Mutating a minibinder against a dinitrogenase iron-molybdenum cofactor biosynthesis protein

The target was the dinitrogenase iron-molybdenum cofactor biosynthesis protein from Arcobacteraceae.

Target sequence: MIAIPLNKSSSTTISDLYGNAPYFALLNPTTGSFTVEENIGCGNGLDTAKFVKDLGVTSTIFFHMGEGVFNYLNENEIKVFSATKMYLSIEDIYRSLLENSCKIVTKHNCESLLDPGTASCACECEDRS

Starting binder sequence: SSTKTYFVIPFERVFADSFKEYRRLKQTQENYVEIQAKAESEEEQKQNTIAFLESVAKVVSKKKARKKFLRIIEKLKNASVSEVESIMAEIAQ

Here is the predicted structure of the unmutated complex.
């Protein structure tokens, strides 16, 4: 199961928001099925991360994410993928999962991939992995 | 507050013969999601999913893929709503 942030319950593309995304799609890559859940933590990054954990997903994907949100998800053994592009569809994400081409975020590469909150850490100065 | 189930097909990997065909299939997928979002029952969700696959079958040019979709459509027409997800999983396999 992968959690995908959405702007609307009928959205077919990933939200560029995470903690302020009002909905999440829960995609099962084994079956190609998904459901849509209201984000009960909407408006707060950590509350959103707790909501995503409580969904029981093994992974999630984002376009923008705060470092605190990433740290919470990572500490709870939820894989975090970066969309790296705007306007990815749920179909694009599903295809990328099947191809093993999703960009995984780790503590070593997170600064350049998370975008918000640490522009100085978006530089290439620490890890090149 | 019943949870709606949507289906997504990885068209480019499995079924599309050209970029033009892929774009038509992607549009069909998007239209289906908007229709499914308005469904008020599990039976309506099943019928919308059948209609989605019928639209896909009209677009795909590969004969083997079209036959697979037609077979799955017939299974769905004879299935209960509880069987829809397992039948749809055959597309991704």
């Amino acid at each position: 199961m992968i959690a995908i942030p959405l702007n609307k319950s009928s959205s077919t593309t990933i939200s560029d928001l995470y903690g302020n995304a009002p909905y999440f799609a829960l995609l099962n890559p084994t079956t190609g099925s998904f459901t849509v859940e209201e984000n009960i933590g909407c408006g707060n990054g950590l509350d959103t991360a707790k909501f995503v954990k409580d969904l029981g997903v093994t992974s999630t994907i984002f376009f923008h994410m705060g470092e605190g949100v990433f740290n919470y998800l990572n500490e709870n053994e939820i894989k975090v993928f970066s969309a790296t592009k705007m306007y990815l569809s749920i179909e694009d994400i599903y295809r990328s999962l099947l191809e093993n081409s999703c960009k995984i975020v780790t503590k070593h590469n997170c600064e350049s991939l998370l975008d918000p909150g640490t522009a100085s850490c978006a530089c290439e100065c620490e890890d090149r992995s | 507050s019943s949870t709606k189930t949507y289906f997504v097909i990885p068209f480019e990997r499995v079924f599309a013969d050209s970029f033009k065909e892929y774009r038509r299939l992607k549009q069909t997928q998007e239209n289906y999601v908007e229709i499914q979002a308005k469904a008020e029952s599990e039976e309506e969700q099943k019928q919308n999913t059948i209609a989605f696959l019928e639209s896909v079958a009209k677009v795909v040019s590969k004969k083997k893929a079209r036959k697979k979709f037609l077979r799955i459509i017939e299974k769905l027409k004879n299935a209960s709503v509880s069987e829809v997800e397992s039948i749809m999983a055959e597309i991704a396999q």

Every structure and effect described here was computed by a prediction model, not measured.

The first mutant, K4->Y/E12->Q, was made from the starting binder, the initial baseline. Binder K4 grazed target F34, T35 and V36, while E12 formed a salt bridge with target R95. Predicted affinity decreased sharply. The mutant could not be placed reliably on the target, so neither mutation could be singled out.

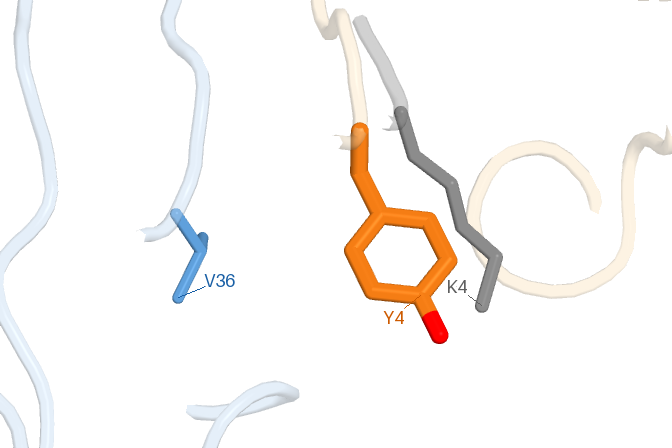
K4->Y is shown near target V36, with the old side chain gray, the new one orange and the target residue blue. The close-ups each come from a single predicted structure, whose polar contacts are dashed; the text goes by what most predictions agree on, which may be fewer bonds.

In R13->K/A37->E, the original R13 rested against target L98, and A37, in the binder's second helix, brushed target S10. Predicted binding was essentially unchanged, and the baseline stayed. K13 made no lasting contact, E37 hydrogen-bonded to target S9, and binder K26 gained a salt bridge with target E91. These changes may have offset one another or mattered little.

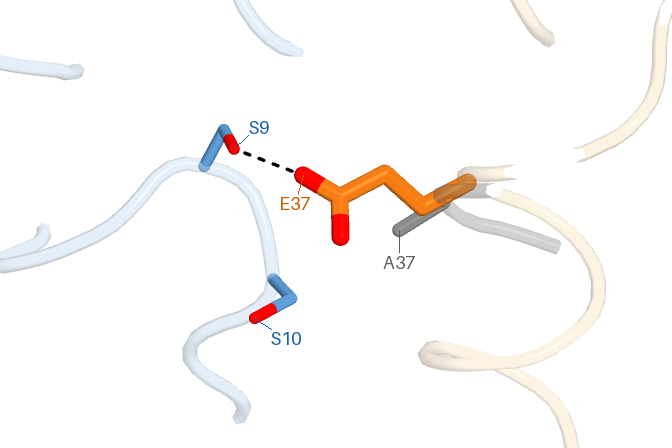
A37->E is shown with target S9 and S10.

E12->K/A92->P reversed the charge paired with target R95 and replaced a loop alanine that skimmed target Y94. It was predicted to boost binding and became the baseline. K12 still lay against R95, without the salt bridge, and P92 lightly touched target Y94 and L98. The bridge was evidently dispensable here, but the contacts did not explain the gain.

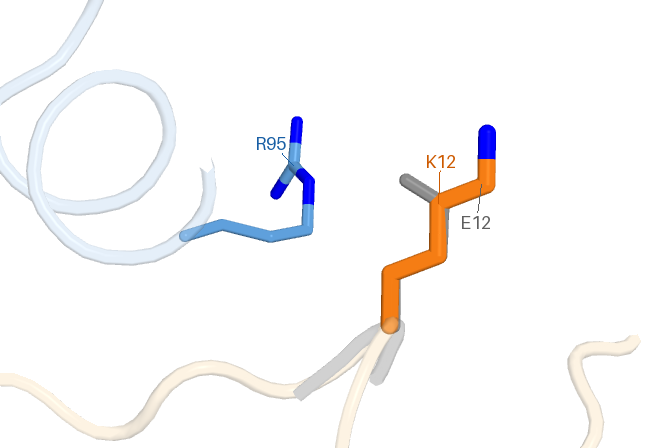
E12->K is shown with target R95.

I9->E/V33->T altered a loop isoleucine at the edge of target E91 and a second-helix valine seated on target S10 and T12. The result was a large predicted loss, with no dependable model of the complex. An acid near E91 may have been repelled, or the more polar threonine may have packed less well.

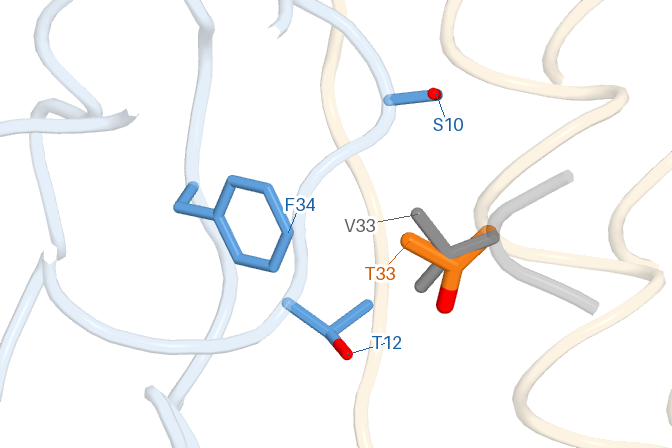
V33->T is shown with target S10, T12 and F34.

R13->L changed a first-helix arginine that had no persistent target contact in this baseline. The mutant was predicted to bind more weakly. Leucine found no partner either, leaving the loss unexplained by contacts.

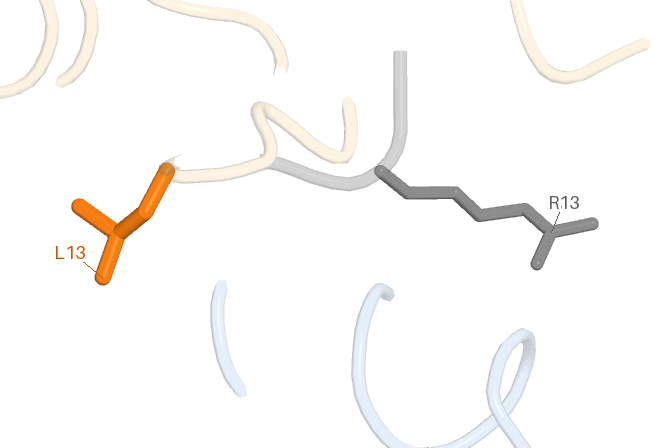
R13->L is shown with the old binder overlaid on the new pose and no target residue near enough to draw.

R13->A trimmed the same unengaged side chain to a methyl group. Predicted affinity held about level, and the baseline was kept. Alanine also made no lasting contact, which suggested that leucine's cost had come from something other than losing arginine.

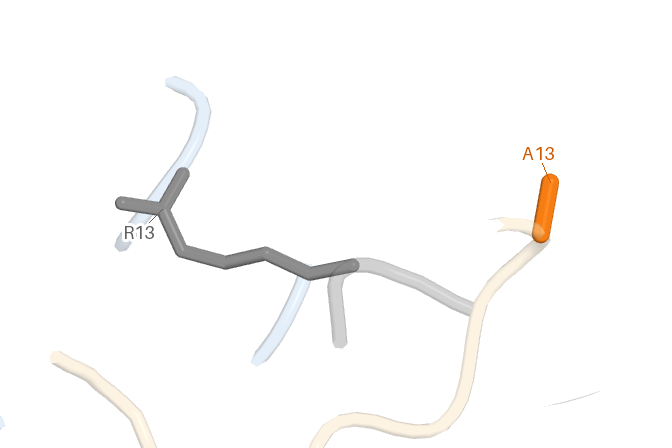
R13->A is shown with the old binder overlaid on the new pose and no target residue within drawing range.

T5->Q/P10->Y changed two loop residues: T5 grazed target S33, F34 and T35, and P10 sat against target Y94 and L98. The pair was predicted to diminish binding greatly. Q5 hydrogen-bonded to target S33, and Y10 spread along the target helix to hydrogen-bond with its E99, while binder K12 and V33 lost their packing on target R95 and S10, respectively. Proline's compact, rigid ring may have been worth more than the added bonds, though Q5 could also have contributed.

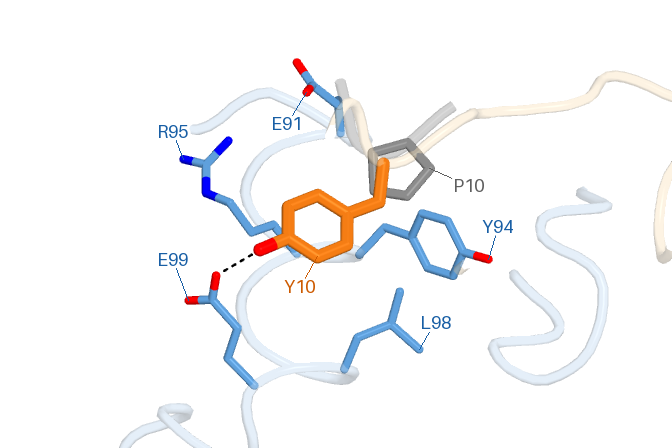
P10->Y is shown with target E91, Y94, R95, L98 and E99.

In I9->R/E30->N, the isoleucine had brushed target E91 and the second-helix glutamate had leaned on target T12. Predicted affinity decreased steeply, and no trustworthy arrangement emerged. Offering E91 an opposite charge was not enough in this pairing.

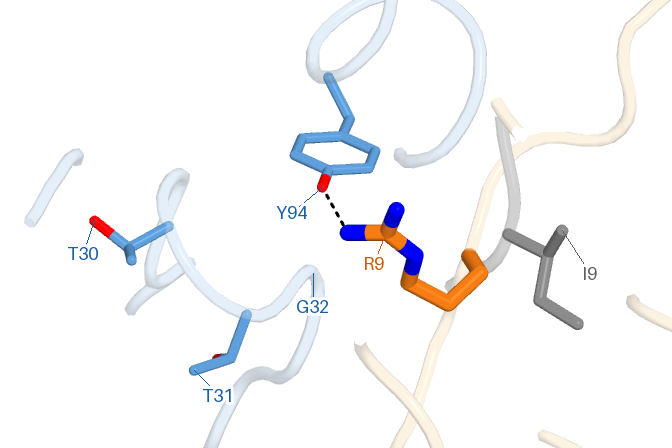
I9->R is shown with target T30, T31, G32 and Y94.

P10->D/K26->R replaced the proline on target Y94 and L98 and a second-helix lysine salt-bridged to target D92. A predicted loss followed. D10 formed a salt bridge with target R95 but left L98 and sat near the like charge of target E91. R26 bridged to target E91 and D92 and hydrogen-bonded to target S89. Repulsion and lost nonpolar packing plausibly outweighed these new pairings.

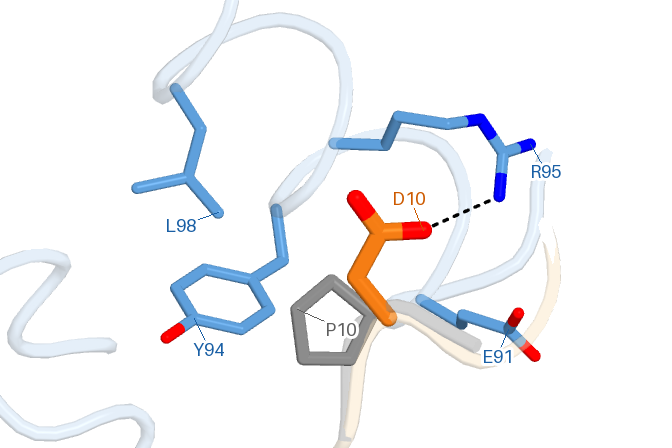
P10->D is shown with target E91, Y94, R95 and L98.

K4->N/I9->K involved loop residues with only glancing contacts, K4 with target F34 and T35, and I9 with target E91. It was predicted to bind far more weakly and had no reliable placement. I9 may have helped shape the binder's own loop, although the mutation at position 4 clouded that inference.

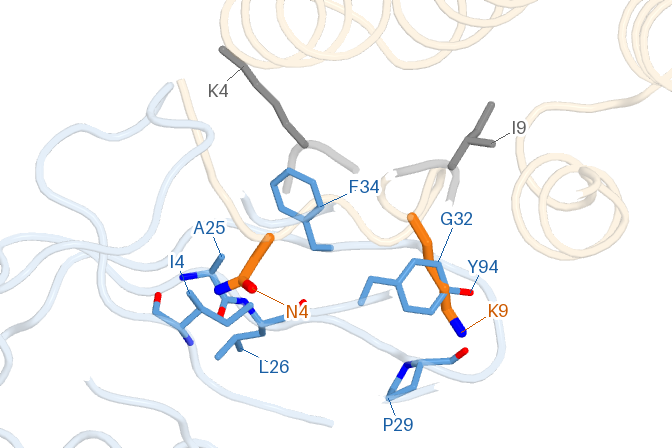
K4->N/I9->K is overlaid on the earlier design's pose, with target I4, A25, L26, P29, G32, F34 and Y94.

For R13->E/A37->I, the arginine had no regular target partner and the alanine just reached target S10. The predicted loss was large, and the modelled complex was too uncertain to interpret. Repulsion between E13 and target E99 was one possibility, and crowding by the branched isoleucine another.

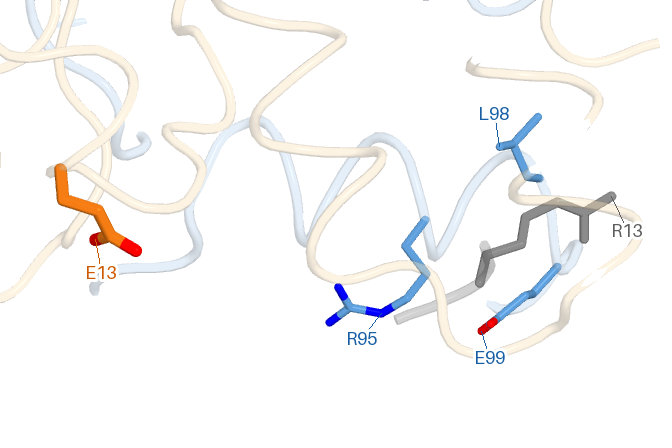
R13->E is overlaid on the earlier design's pose, with target R95, L98 and E99.

I9->Y/P10->S changed neighbors in one loop, I9 beside target E91 and P10 against target Y94 and L98. Predicted affinity decreased greatly. Y9 made only faint contacts, and binder S10 lay on target R95 instead. Binder V8 lost its packing on target I90, Y22 lost its hydrogen bond to target E91, and K26 approached the like charge of target R95. Altering this loop seemed to unsettle the surrounding interface.

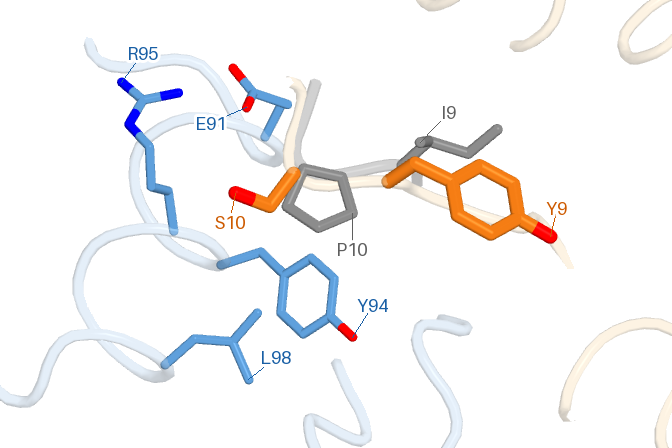
I9->Y/P10->S is shown with target E91, Y94, R95 and L98.

Q29->F replaced a second-helix glutamine that made no consistent target contact. The mutant was predicted to bind more tightly and became the baseline. F29 nestled against target T12, F34 and I90. Its aromatic ring probably covered nonpolar surface that glutamine had left unused, extending the patch already touched by binder V8.

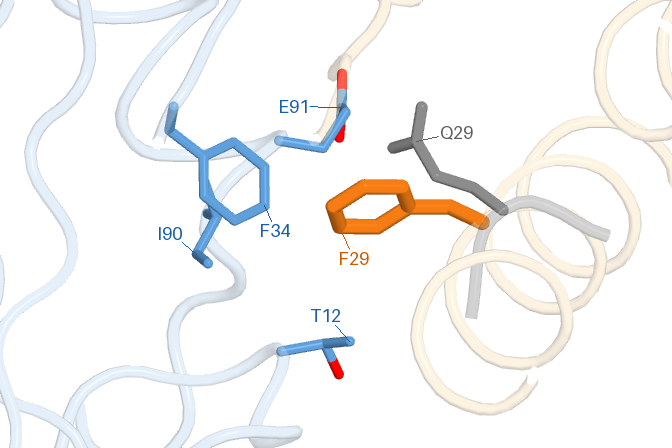
Q29->F is shown with target T12, F34, I90 and E91.

F29->H/E85->D exchanged that ring and shortened a fifth-helix glutamate hydrogen-bonded to target T31 and S33. It was predicted to diminish binding. H29 only skimmed target T12 and F34, D85 held no contact, and binder A89 came away from target T31. Histidine was probably too polar and aspartate too short, though their shares could not be separated.

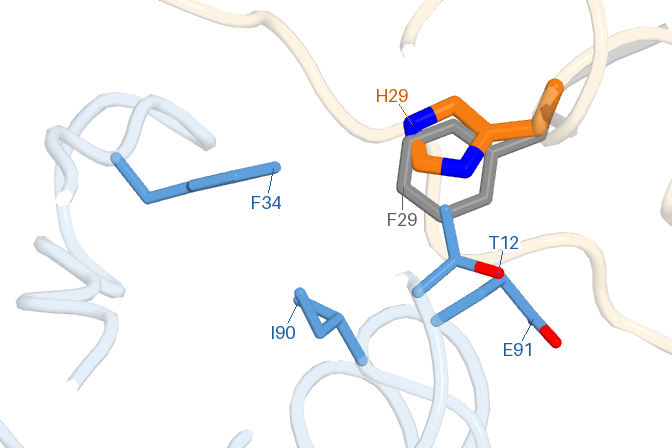
F29->H is shown with target T12, F34, I90 and E91.

A16->D/D17->P altered the loop after the binder's first helix, where neither residue engaged the target. It brought a predicted gain and was carried forward as the baseline. The new residues also stayed clear of the target, but binder R13 gained a salt bridge with target E99, while K12 came near the like charge of target R95. The changed loop may have repositioned the helix.

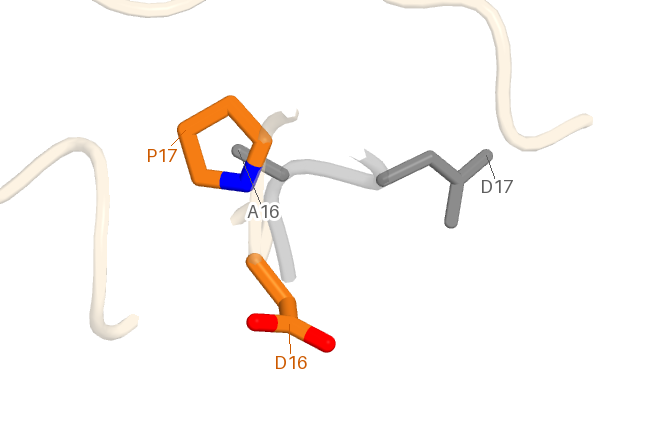
A16->D/D17->P is shown with no target residue close enough to draw.

In I9->L/R13->S, the isoleucine grazed target E91, while the arginine now lay on target L98 and paired with target E99. Predicted affinity decreased. L9 and S13 made only light contacts, and binder P10 lost its packing on target R95, although K26 gained a salt bridge with target D92. Losing the E99 pairing was a plausible cause, but an effect of leucine could not be excluded.

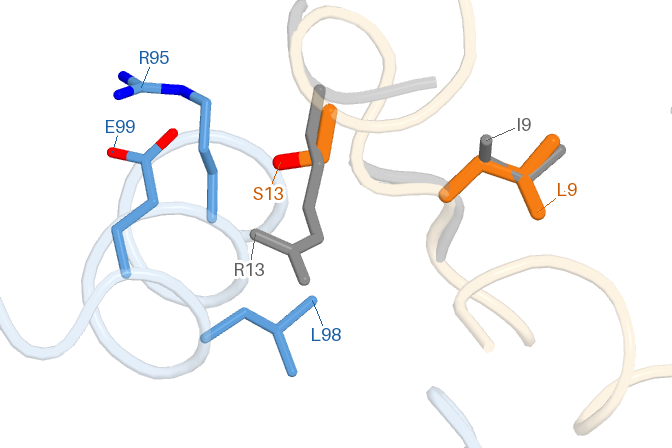
I9->L/R13->S is shown with target R95, L98 and E99.

I9->E/E30->F replaced the isoleucine bordering target E91 and the glutamate resting on target T12. The mutant was predicted to bind much more weakly. E9 pressed against the like-charged E91, and F30 scarcely reached T12. The binder shifted, with V8 leaving target I90 and P10 leaving target Y94 and R95. Repulsion may have contributed, but could not explain why mutants with basic or aromatic residues at position 9 also fared poorly. A structural role for isoleucine would fit them all.

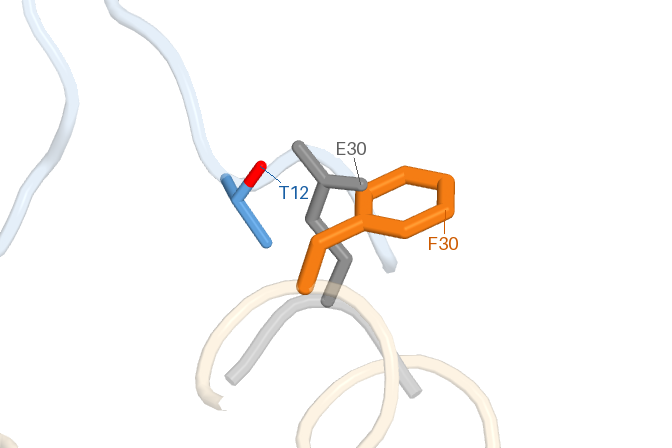
E30->F is shown with target T12.

The best design carried E12->K/A16->D/D17->P/Q29->F/A92->P. Its interface was modelled with confidence, and it was predicted to bind much more tightly than the starting binder.

Final binder sequence: SSTKTYFVIPFKRVFDPSFKEYRRLKQTFENYVEIQAKAESEEEQKQNTIAFLESVAKVVSKKKARKKFLRIIEKLKNASVSEVESIMAEIPQ

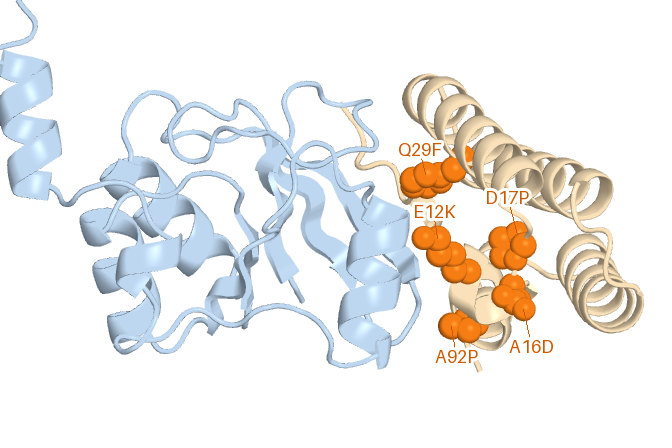
The final complex is shown with the target pale blue, the binder pale orange and the side chains that differ from the start as orange spheres.

The predictions favored a binder that paired with the target's strand and covered the nonpolar surface beside it. Binder Y6 and V8 made backbone hydrogen bonds to target F34 and G32, V8 also packed against target I90 and Y94, and F11 and Y22 hydrogen-bonded to target E91, though none of these binder positions was varied. The clearest side-chain preference was phenylalanine at binder position 29, against target T12, F34 and I90.

Evidence from paired mutations was less direct. On the binder, it favored isoleucine at 9, proline at 10 against target Y94 and L98, a glutamate at 85 long enough to reach target T31 and S33, and keeping E30 and V33 on target T12. It also favored K12 with P92, and D16 with P17, after which arginine at 13 reached target E99. The predictions argued against charged or aromatic replacements at binder positions 9 and 10, and against giving up nonpolar packing for extra hydrogen bonds or salt bridges.